# Replacements in a nanobody against Thiomonas ribonuclease P

The target is ribonuclease P from Thiomonas.

Target sequence: MNIEMLRQPDAFAALFAARYFQQAEFRLHYRAAPAEWLQGDAAPRCCWLGLVIPKKFCKAAVRRNLIKRVMRQALRELHLPEFAQMQAPVLMLRLTRKLPTDFRSARSPALLAYVQQAVNALLKAWIERTVILAERGSA

Starting nanobody, numbered sequentially along the chain: EVKLVESGGGLVQPGGSLRLSCAASGSGVIFKVMGWYRQTPGKQRDLVADIYRNGKAYYGDSVKGRFTISRDNTKNTVYLQMNSLKPEDTAVYYCYGVDTYYDLYWGQGTQVTVSS

In silico complex, binder last:
Amino acid sequence: MNIEMLRQPDAFAALFAARYFQQAEFRLHYRAAPAEWLQGDAAPRCCWLGLVIPKKFCKAAVRRNLIKRVMRQALRELHLPEFAQMQAPVLMLRLTRKLPTDFRSARSPALLAYVQQAVNALLKAWIERTVILAERGSA
Amino acid sequence: EVKLVESGGGLVQPGGSLRLSCAASGSGVIFKVMGWYRQTPGKQRDLVADIYRNGKAYYGDSVKGRFTISRDNTKNTVYLQMNSLKPEDTAVYYCYGVDTYYDLYWGQGTQVTVSS
Repeated sequence: MNIEMLRQPDAFAALFAARYFQQAEFRLHYRAAPAEWLQGDAAPRCCWLGLVIPKKFCKAAVRRNLIKRVMRQALRELHLPEFAQMQAPVLMLRLTRKLPTDFRSARSPALLAYVQQAVNALLKAWIERTVILAERGSA
Repeated sequence: EVKLVESGGGLVQPGGSLRLSCAASGSGVIFKVMGWYRQTPGKQRDLVADIYRNGKAYYGDSVKGRFTISRDNTKNTVYLQMNSLKPEDTAVYYCYGVDTYYDLYWGQGTQVTVSS
């Protein structure tokens, strides 16, 4: 699966209105990619990913970057059964509030496990919704 | 305080046309994106169309080729021209906008009914 990073500010803004799942401090917004993004040979299994870790919720840049790496890697490790039968997704993972205060180190293994668990739960919920919607749309 | 106000909904026959408008009240708000979602009872909101400040527009598959979105940045207003309307276009249409601070605004909705 190819992951393209979402970089355009207006594309990020459009995702704030999109459907979402919430798990703990994290939110996953999702929509189908616009048809214009699917043109050309380079796009057939593309997933666009936006990552939003606001400074007001996580002040240390090292910590924000570490969380972003966990988010990206969780999607990369996701084994999706058949993207060929799904519209290419546009996803945005957001931190929506401060993490628990017991994570004081920016590189704590406990923090990374906490983030990975929450992000994996969001991705699982998104897959279940996507499969269900595809089956209902096919039926 | 900023409010989005939709207008132009109503009853129309299949094959007919409607034009929706949505104006933002209040000064000083700049929208990165404005657009429309629609909702039928018992279903989640679906994207109809949205448009960036530079005029680039995106459409849901079910309306592409029949609907045209446009915006007037000087009036903080977005428009949806709906042509070749079908009964499945019947829904409450909600205007939305996301500003330069990424704050999300929704209108109260306007009913569109396509029926003989």

All structures and outcomes here are computed predictions, and none has been checked at the bench.

## Y58→H/V98→W

In the starting binder, Y58 in CDR2 rests against target P34 and E36, while V98 in CDR3 touches target A13. Predicted binding places the double replacement far below the starting design.

The model finds no reliable pose, so there are no new contacts to inspect. Tryptophan may crowd the target helix, or histidine may cover too little of the tyrosine's footprint.

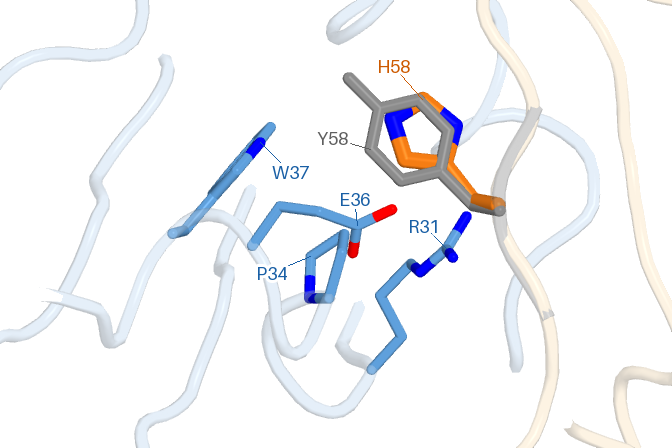
Y58→H near target R31, P34, E36 and W37, with the old side chain gray, the new one orange and target residues blue. Only one of the repeated predictions is pictured each time, with dashes for its possible hydrogen bonds; the text goes by what most predictions agree on, which may be fewer bonds.

## Y52→K/Y58→F

Both tyrosines belong to the binder's CDR2, where Y52 lies against target D10 and Y58 against target P34 and E36. The predicted outcome is a large loss of binding relative to the start.

No dependable complex emerges. Lysine near an aspartate sounds attractive, but it may be a poor substitute for a flat ring. The missing hydroxyl at position 58 could also matter.

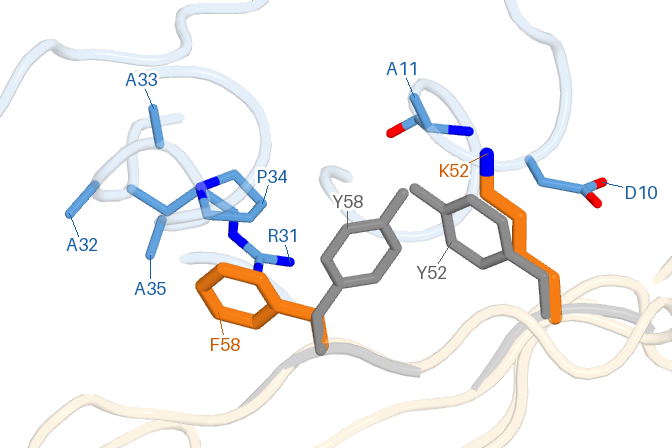
Y52→K/Y58→F with target D10, A11 and R31 through A35.

## Y52→Q

Here only binder Y52, the ring against target D10, is replaced. In modelled binding, the result is a steep drop from the starting design.

The binder's placement becomes uncertain. Glutamine can still form hydrogen bonds, which suggests that polarity cannot stand in for the tyrosine's broad, rigid surface.

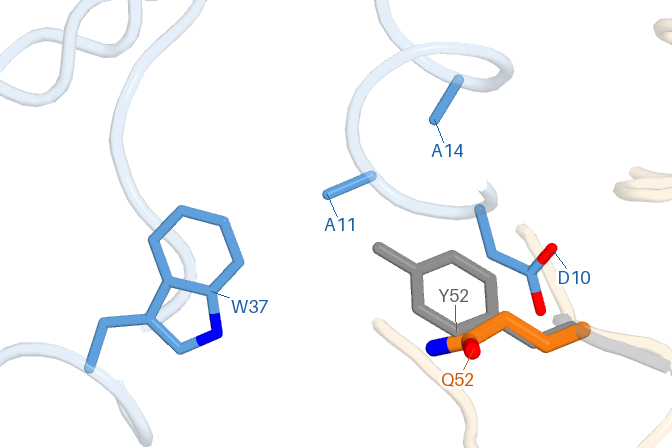
Y52→Q beside target D10, A11, A14 and W37.

## Y58→I/Y96→L

Two binder tyrosines become aliphatic: Y58, which contacts target P34 and E36, and Y96 in CDR3, which covers target A17. Computationally, this variant binds far less favorably than the start.

It has no trustworthy pose. Both new residues are hydrophobic, so ring shape or a hydroxyl probably matters at one or both sites.

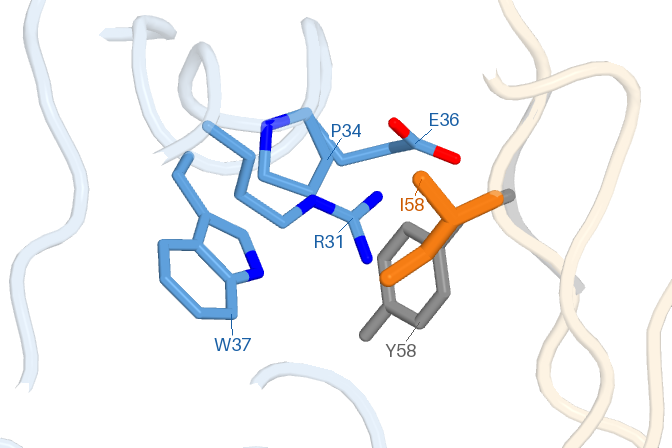
Y58→I with target R31, P34, E36 and W37.

## Y52→D

Binder Y52, normally resting on target D10, becomes aspartate. The prediction puts this variant far beneath the starting design.

The model cannot place it with confidence. Repulsion from target D10 is plausible, but neutral glutamine also fares badly, so loss of the ring is the simpler shared explanation.

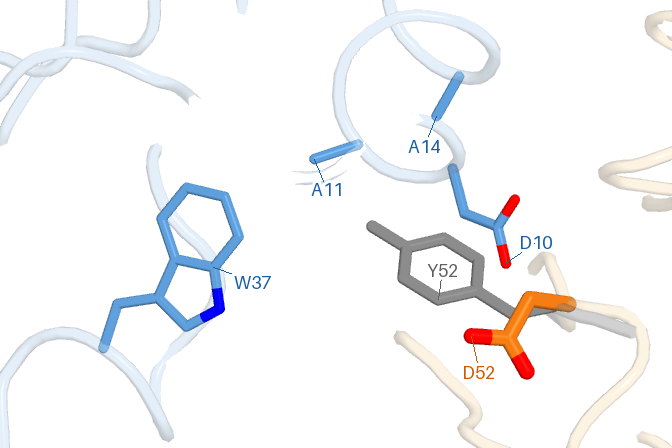
Y52→D near target D10, A11, A14 and W37.

## A57→E/Y96→H

Binder A57 in CDR2 only grazes target E36, while binder Y96 sits on target A17. The computed outcome is much weaker binding than at the start.

Without a settled pose, two explanations remain open. Glutamate may be repelled by target E36, and the smaller, more polar histidine may cover the alanine poorly.

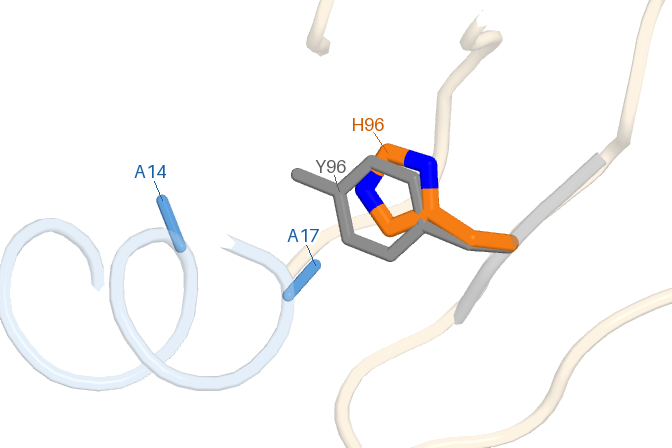
Y96→H beside target A14 and A17.

## D50→G

Binder D50 in CDR2 forms a salt bridge with R31 on a target strand, and glycine removes its side chain. For predicted binding, the result is a large loss against the start.

No convincing pose is found. The missing charge pair is a likely cause, although glycine could also loosen the backbone.

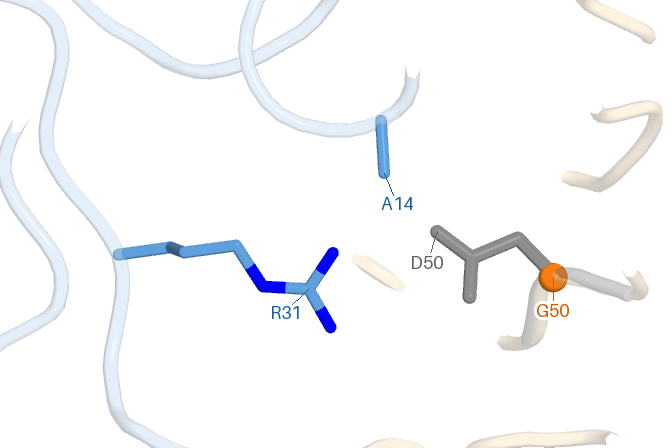
D50→G with target A14 and R31.

## D50→N

Asparagine is a neutral near-match in size for binder D50, the partner of target R31. In the model, this variant binds far worse than the starting design.

Its docking is unresolved too. Since keeping the shape does not preserve predicted binding, the negative charge is probably what counts.

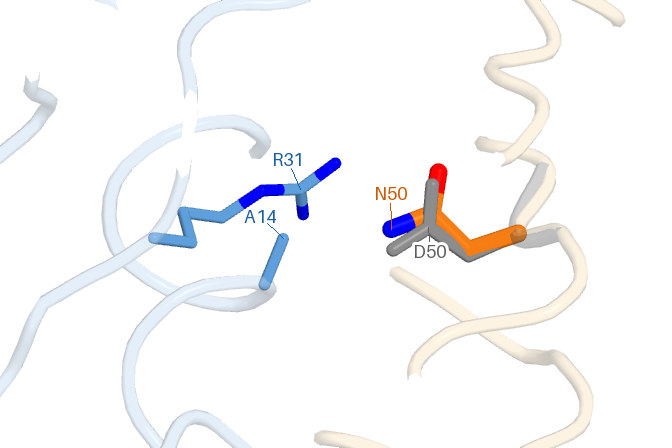
D50→N near target A14 and R31.

## G28→N/D50→E

Binder G28 in CDR1 has no consistent target contact, while D50 pairs with target R31. Predicted binding places this variant above the start, making it the best design so far, and both replacements carry forward.

E50 keeps the salt bridge, N28 makes no lasting contact, and binder R45 loses its backbone hydrogen bond to target R19. Glutamate's extra methylene may let the charge reach R31 more comfortably, but neither replacement is tested alone.

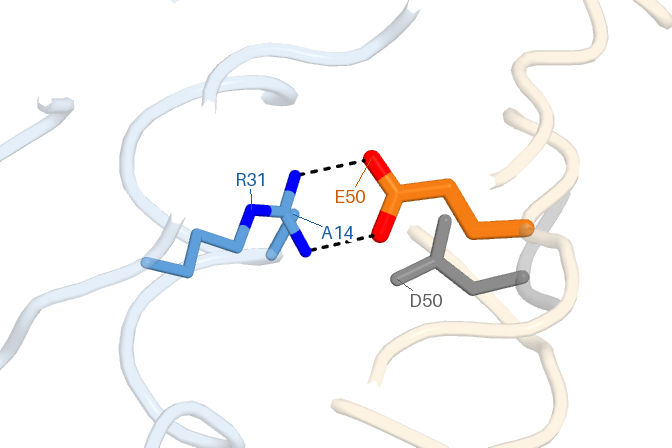
D50→E beside target A14 and R31.

## Y102→E/L104→A

In the binder's CDR3, Y102 lies on target A13 and F16, and L104 touches target A17. The expected outcome is a large loss of binding relative to the best design so far.

The variant has no clear pose. A carboxylate would plausibly suit that nonpolar patch badly, though this pair cannot separate its effect from that of shortening the leucine.

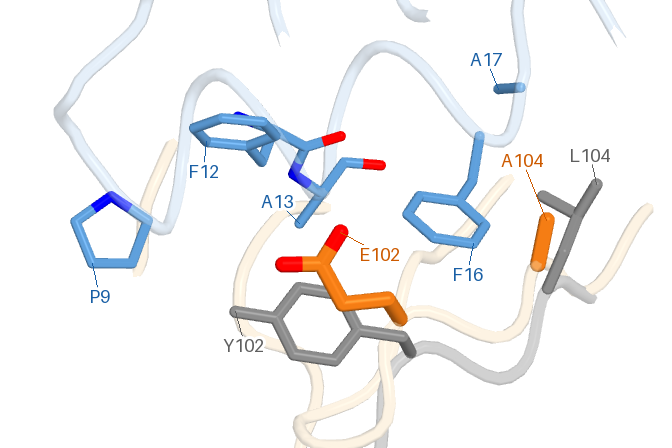
Y102→E/L104→A with target P9, F12, A13, F16 and A17.

## T100→N/Y102→E

This variant replaces binder T100, a CDR3 residue with no stable target contact, along with Y102 on target A13 and F16. Its modelled binding falls far short of the best design so far.

The complex is again uncertain. Y102→E is shared with the previous variant, which casts suspicion on trading the ring for a charge.

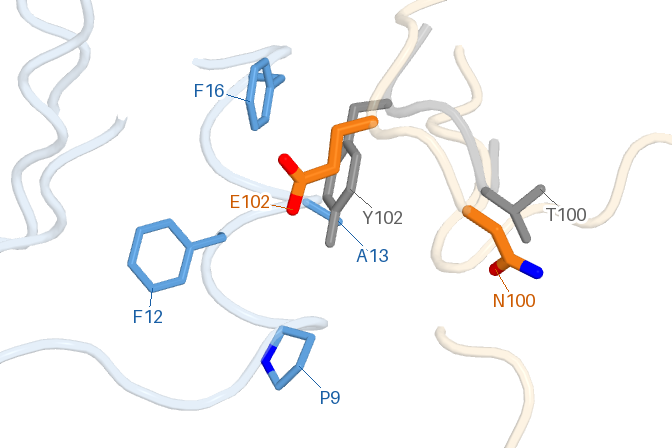
T100→N/Y102→E with target P9, F12, A13 and F16.

## V33→F

Binder V33 in CDR1 nestles against target A13 and A14. Computationally, the phenylalanine version binds much less favorably than the best design so far.

No reliable arrangement is predicted. Alanines let a partner come close to a helix, so a large ring probably has nowhere to go.

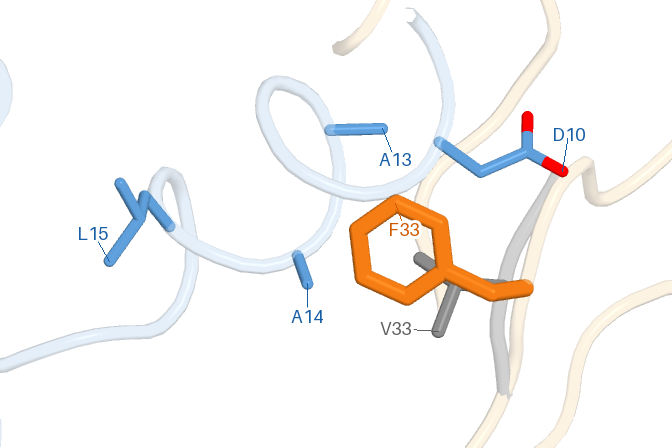
V33→F near target D10, A13, A14 and L15.

## V33→F/V98→S

Binder V33, on target A13 and A14, grows while V98, also on A13, becomes smaller and polar. The calculation ranks the pair far below the best design so far.

The pose remains undetermined. Any room that serine frees appears not to accommodate the phenylalanine, and serine may give up useful nonpolar contact.

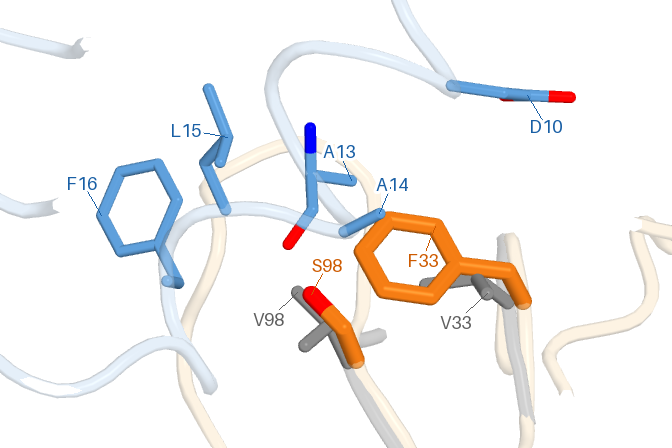
V33→F/V98→S with target D10 and A13 through F16.

## T100→N

Binder T100, which has no regular partner on the target, is now replaced alone. The predicted outcome is no real change in binding, and the best design so far keeps threonine.

N100 does not engage the target steadily either. A salt bridge between binder K32 and target D10 disappears at little apparent cost. This result points to Y102→E as the damaging half of T100→N/Y102→E.

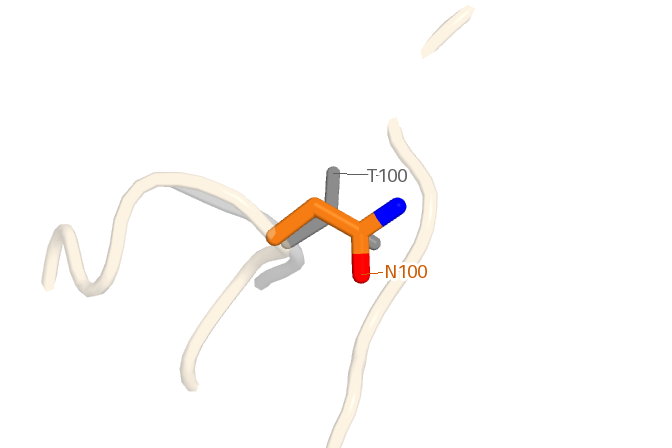
T100→N on the binder, with no target residue near enough to be drawn.

## Y58→R/Y102→F

Binder Y58 now contacts target P34, E36 and W37, while Y102 covers target A13 and F16. When binding is modelled, the result is a heavy loss relative to the best design so far.

There is no credible pose to show whether arginine reaches target E36. Losing the ring at position 58 is the more drastic chemical change, but a role for the Y102 hydroxyl cannot be excluded.

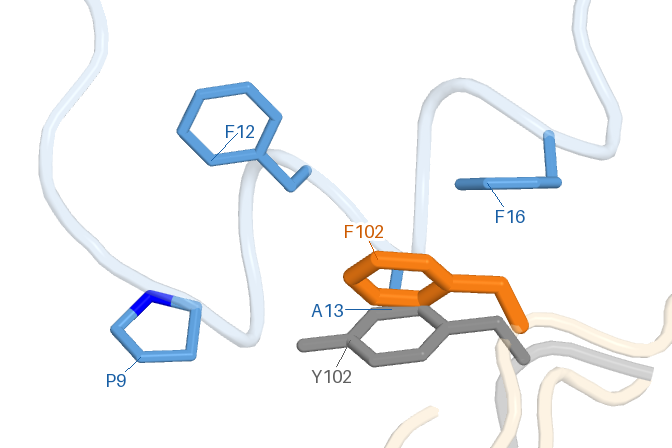
Y102→F beside target P9, F12, A13 and F16.

## L104→A

This variant shortens only binder L104, which touches target A17. Computationally, it binds more favorably than the best design so far, so L104→A carries forward with G28→N/D50→E.

A104 still touches target A17, while binder framework residue Y37 loses its contact there. These contacts do not explain the gain, although relief of crowding is possible. The earlier loss with Y102→E/L104→A now looks attributable to the glutamate.

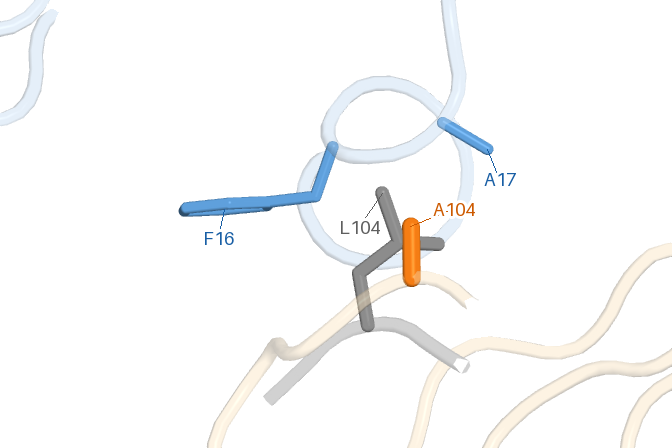
L104→A with target F16 and A17.

## T100→N/Y102→E with A104 in place

This pair returns on the updated binder, where T100 still lacks a steady contact and Y102 still meets target A13 and F16. Predicted binding places it far below the best design so far.

Once more the pose is unreliable. The shorter side chain at position 104 apparently does not make a charge on this nonpolar patch tolerable.

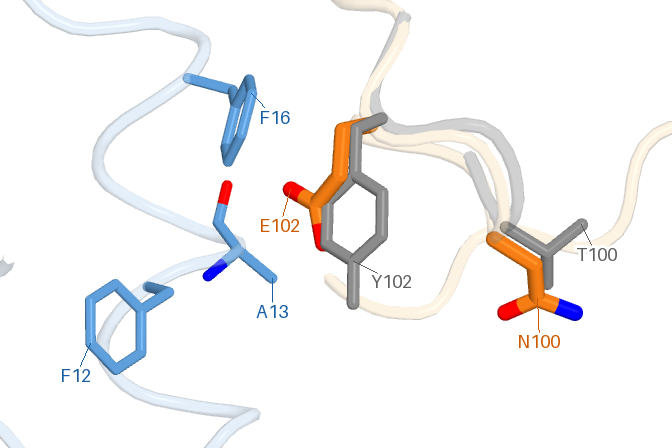
T100→N/Y102→E near target F12, A13 and F16.

## Y96→L/Y102→H

Two binder CDR3 tyrosines are replaced, Y96 on target A17 and Y102 on target A13 and F16. The computed outcome is a large loss of binding compared with the best design so far.

No well-defined complex results. Reduced coverage of the target helix is a reasonable guess, though the effect cannot be assigned to either replacement.

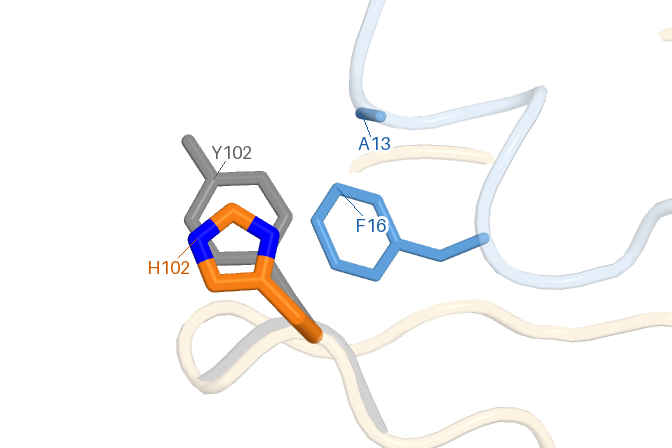
Y102→H beside target A13 and F16.

## The final design and what this target wants

The best design overall is G28→N/D50→E/L104→A, which is predicted to bind better than the start. Confidence in its modelled interface is moderate.

Final sequence: EVKLVESGGGLVQPGGSLRLSCAASGSNVIFKVMGWYRQTPGKQRDLVAEIYRNGKAYYGDSVKGRFTISRDNTKNTVYLQMNSLKPEDTAVYYCYGVDTYYDAYWGQGTQVTVSS

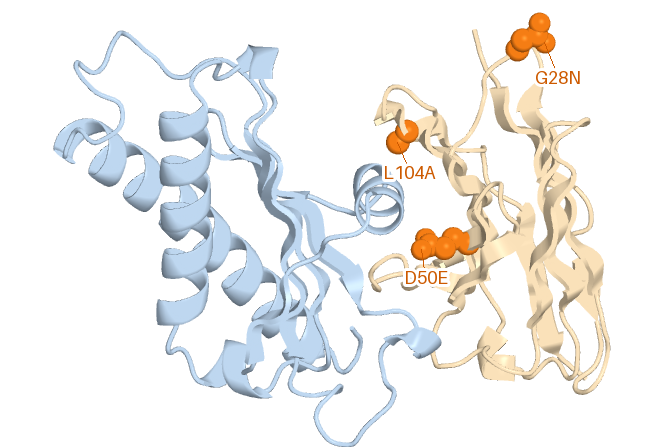
The whole final complex, with the target pale blue, the binder pale orange and side chains that differ from the start as orange spheres.

The predictions favor a close, mostly nonpolar fit over target A13, A14, F16 and A17. Binder V33, V98 and A104 supply compact side chains, Y96, Y102 and W106 supply rings, and K32 also touches this helix. At binder position 50 they favor an acid facing target R31, with glutamate in the best design.

They also favor keeping binder Y52, which lies against target D10 and hydrogen bonds to its backbone. Binder Y58 on target P34, E36 and W37 looks worth keeping too, although it, like Y96 and V98, is only ever replaced in combination.

Polar contacts, untested by replacement, complete the final model. Binder Y37 hydrogen bonds to target R31, binder Q44 and the R45 backbone to target R19, and the binder Y59 backbone to target A35 and E36. Binder K64 forms a salt bridge with target E36.

On the binder, the predictions argue against neutralizing position 50, trading the ring at 52 for a smaller polar group, putting a bulky ring at 33 or placing an acid at 102.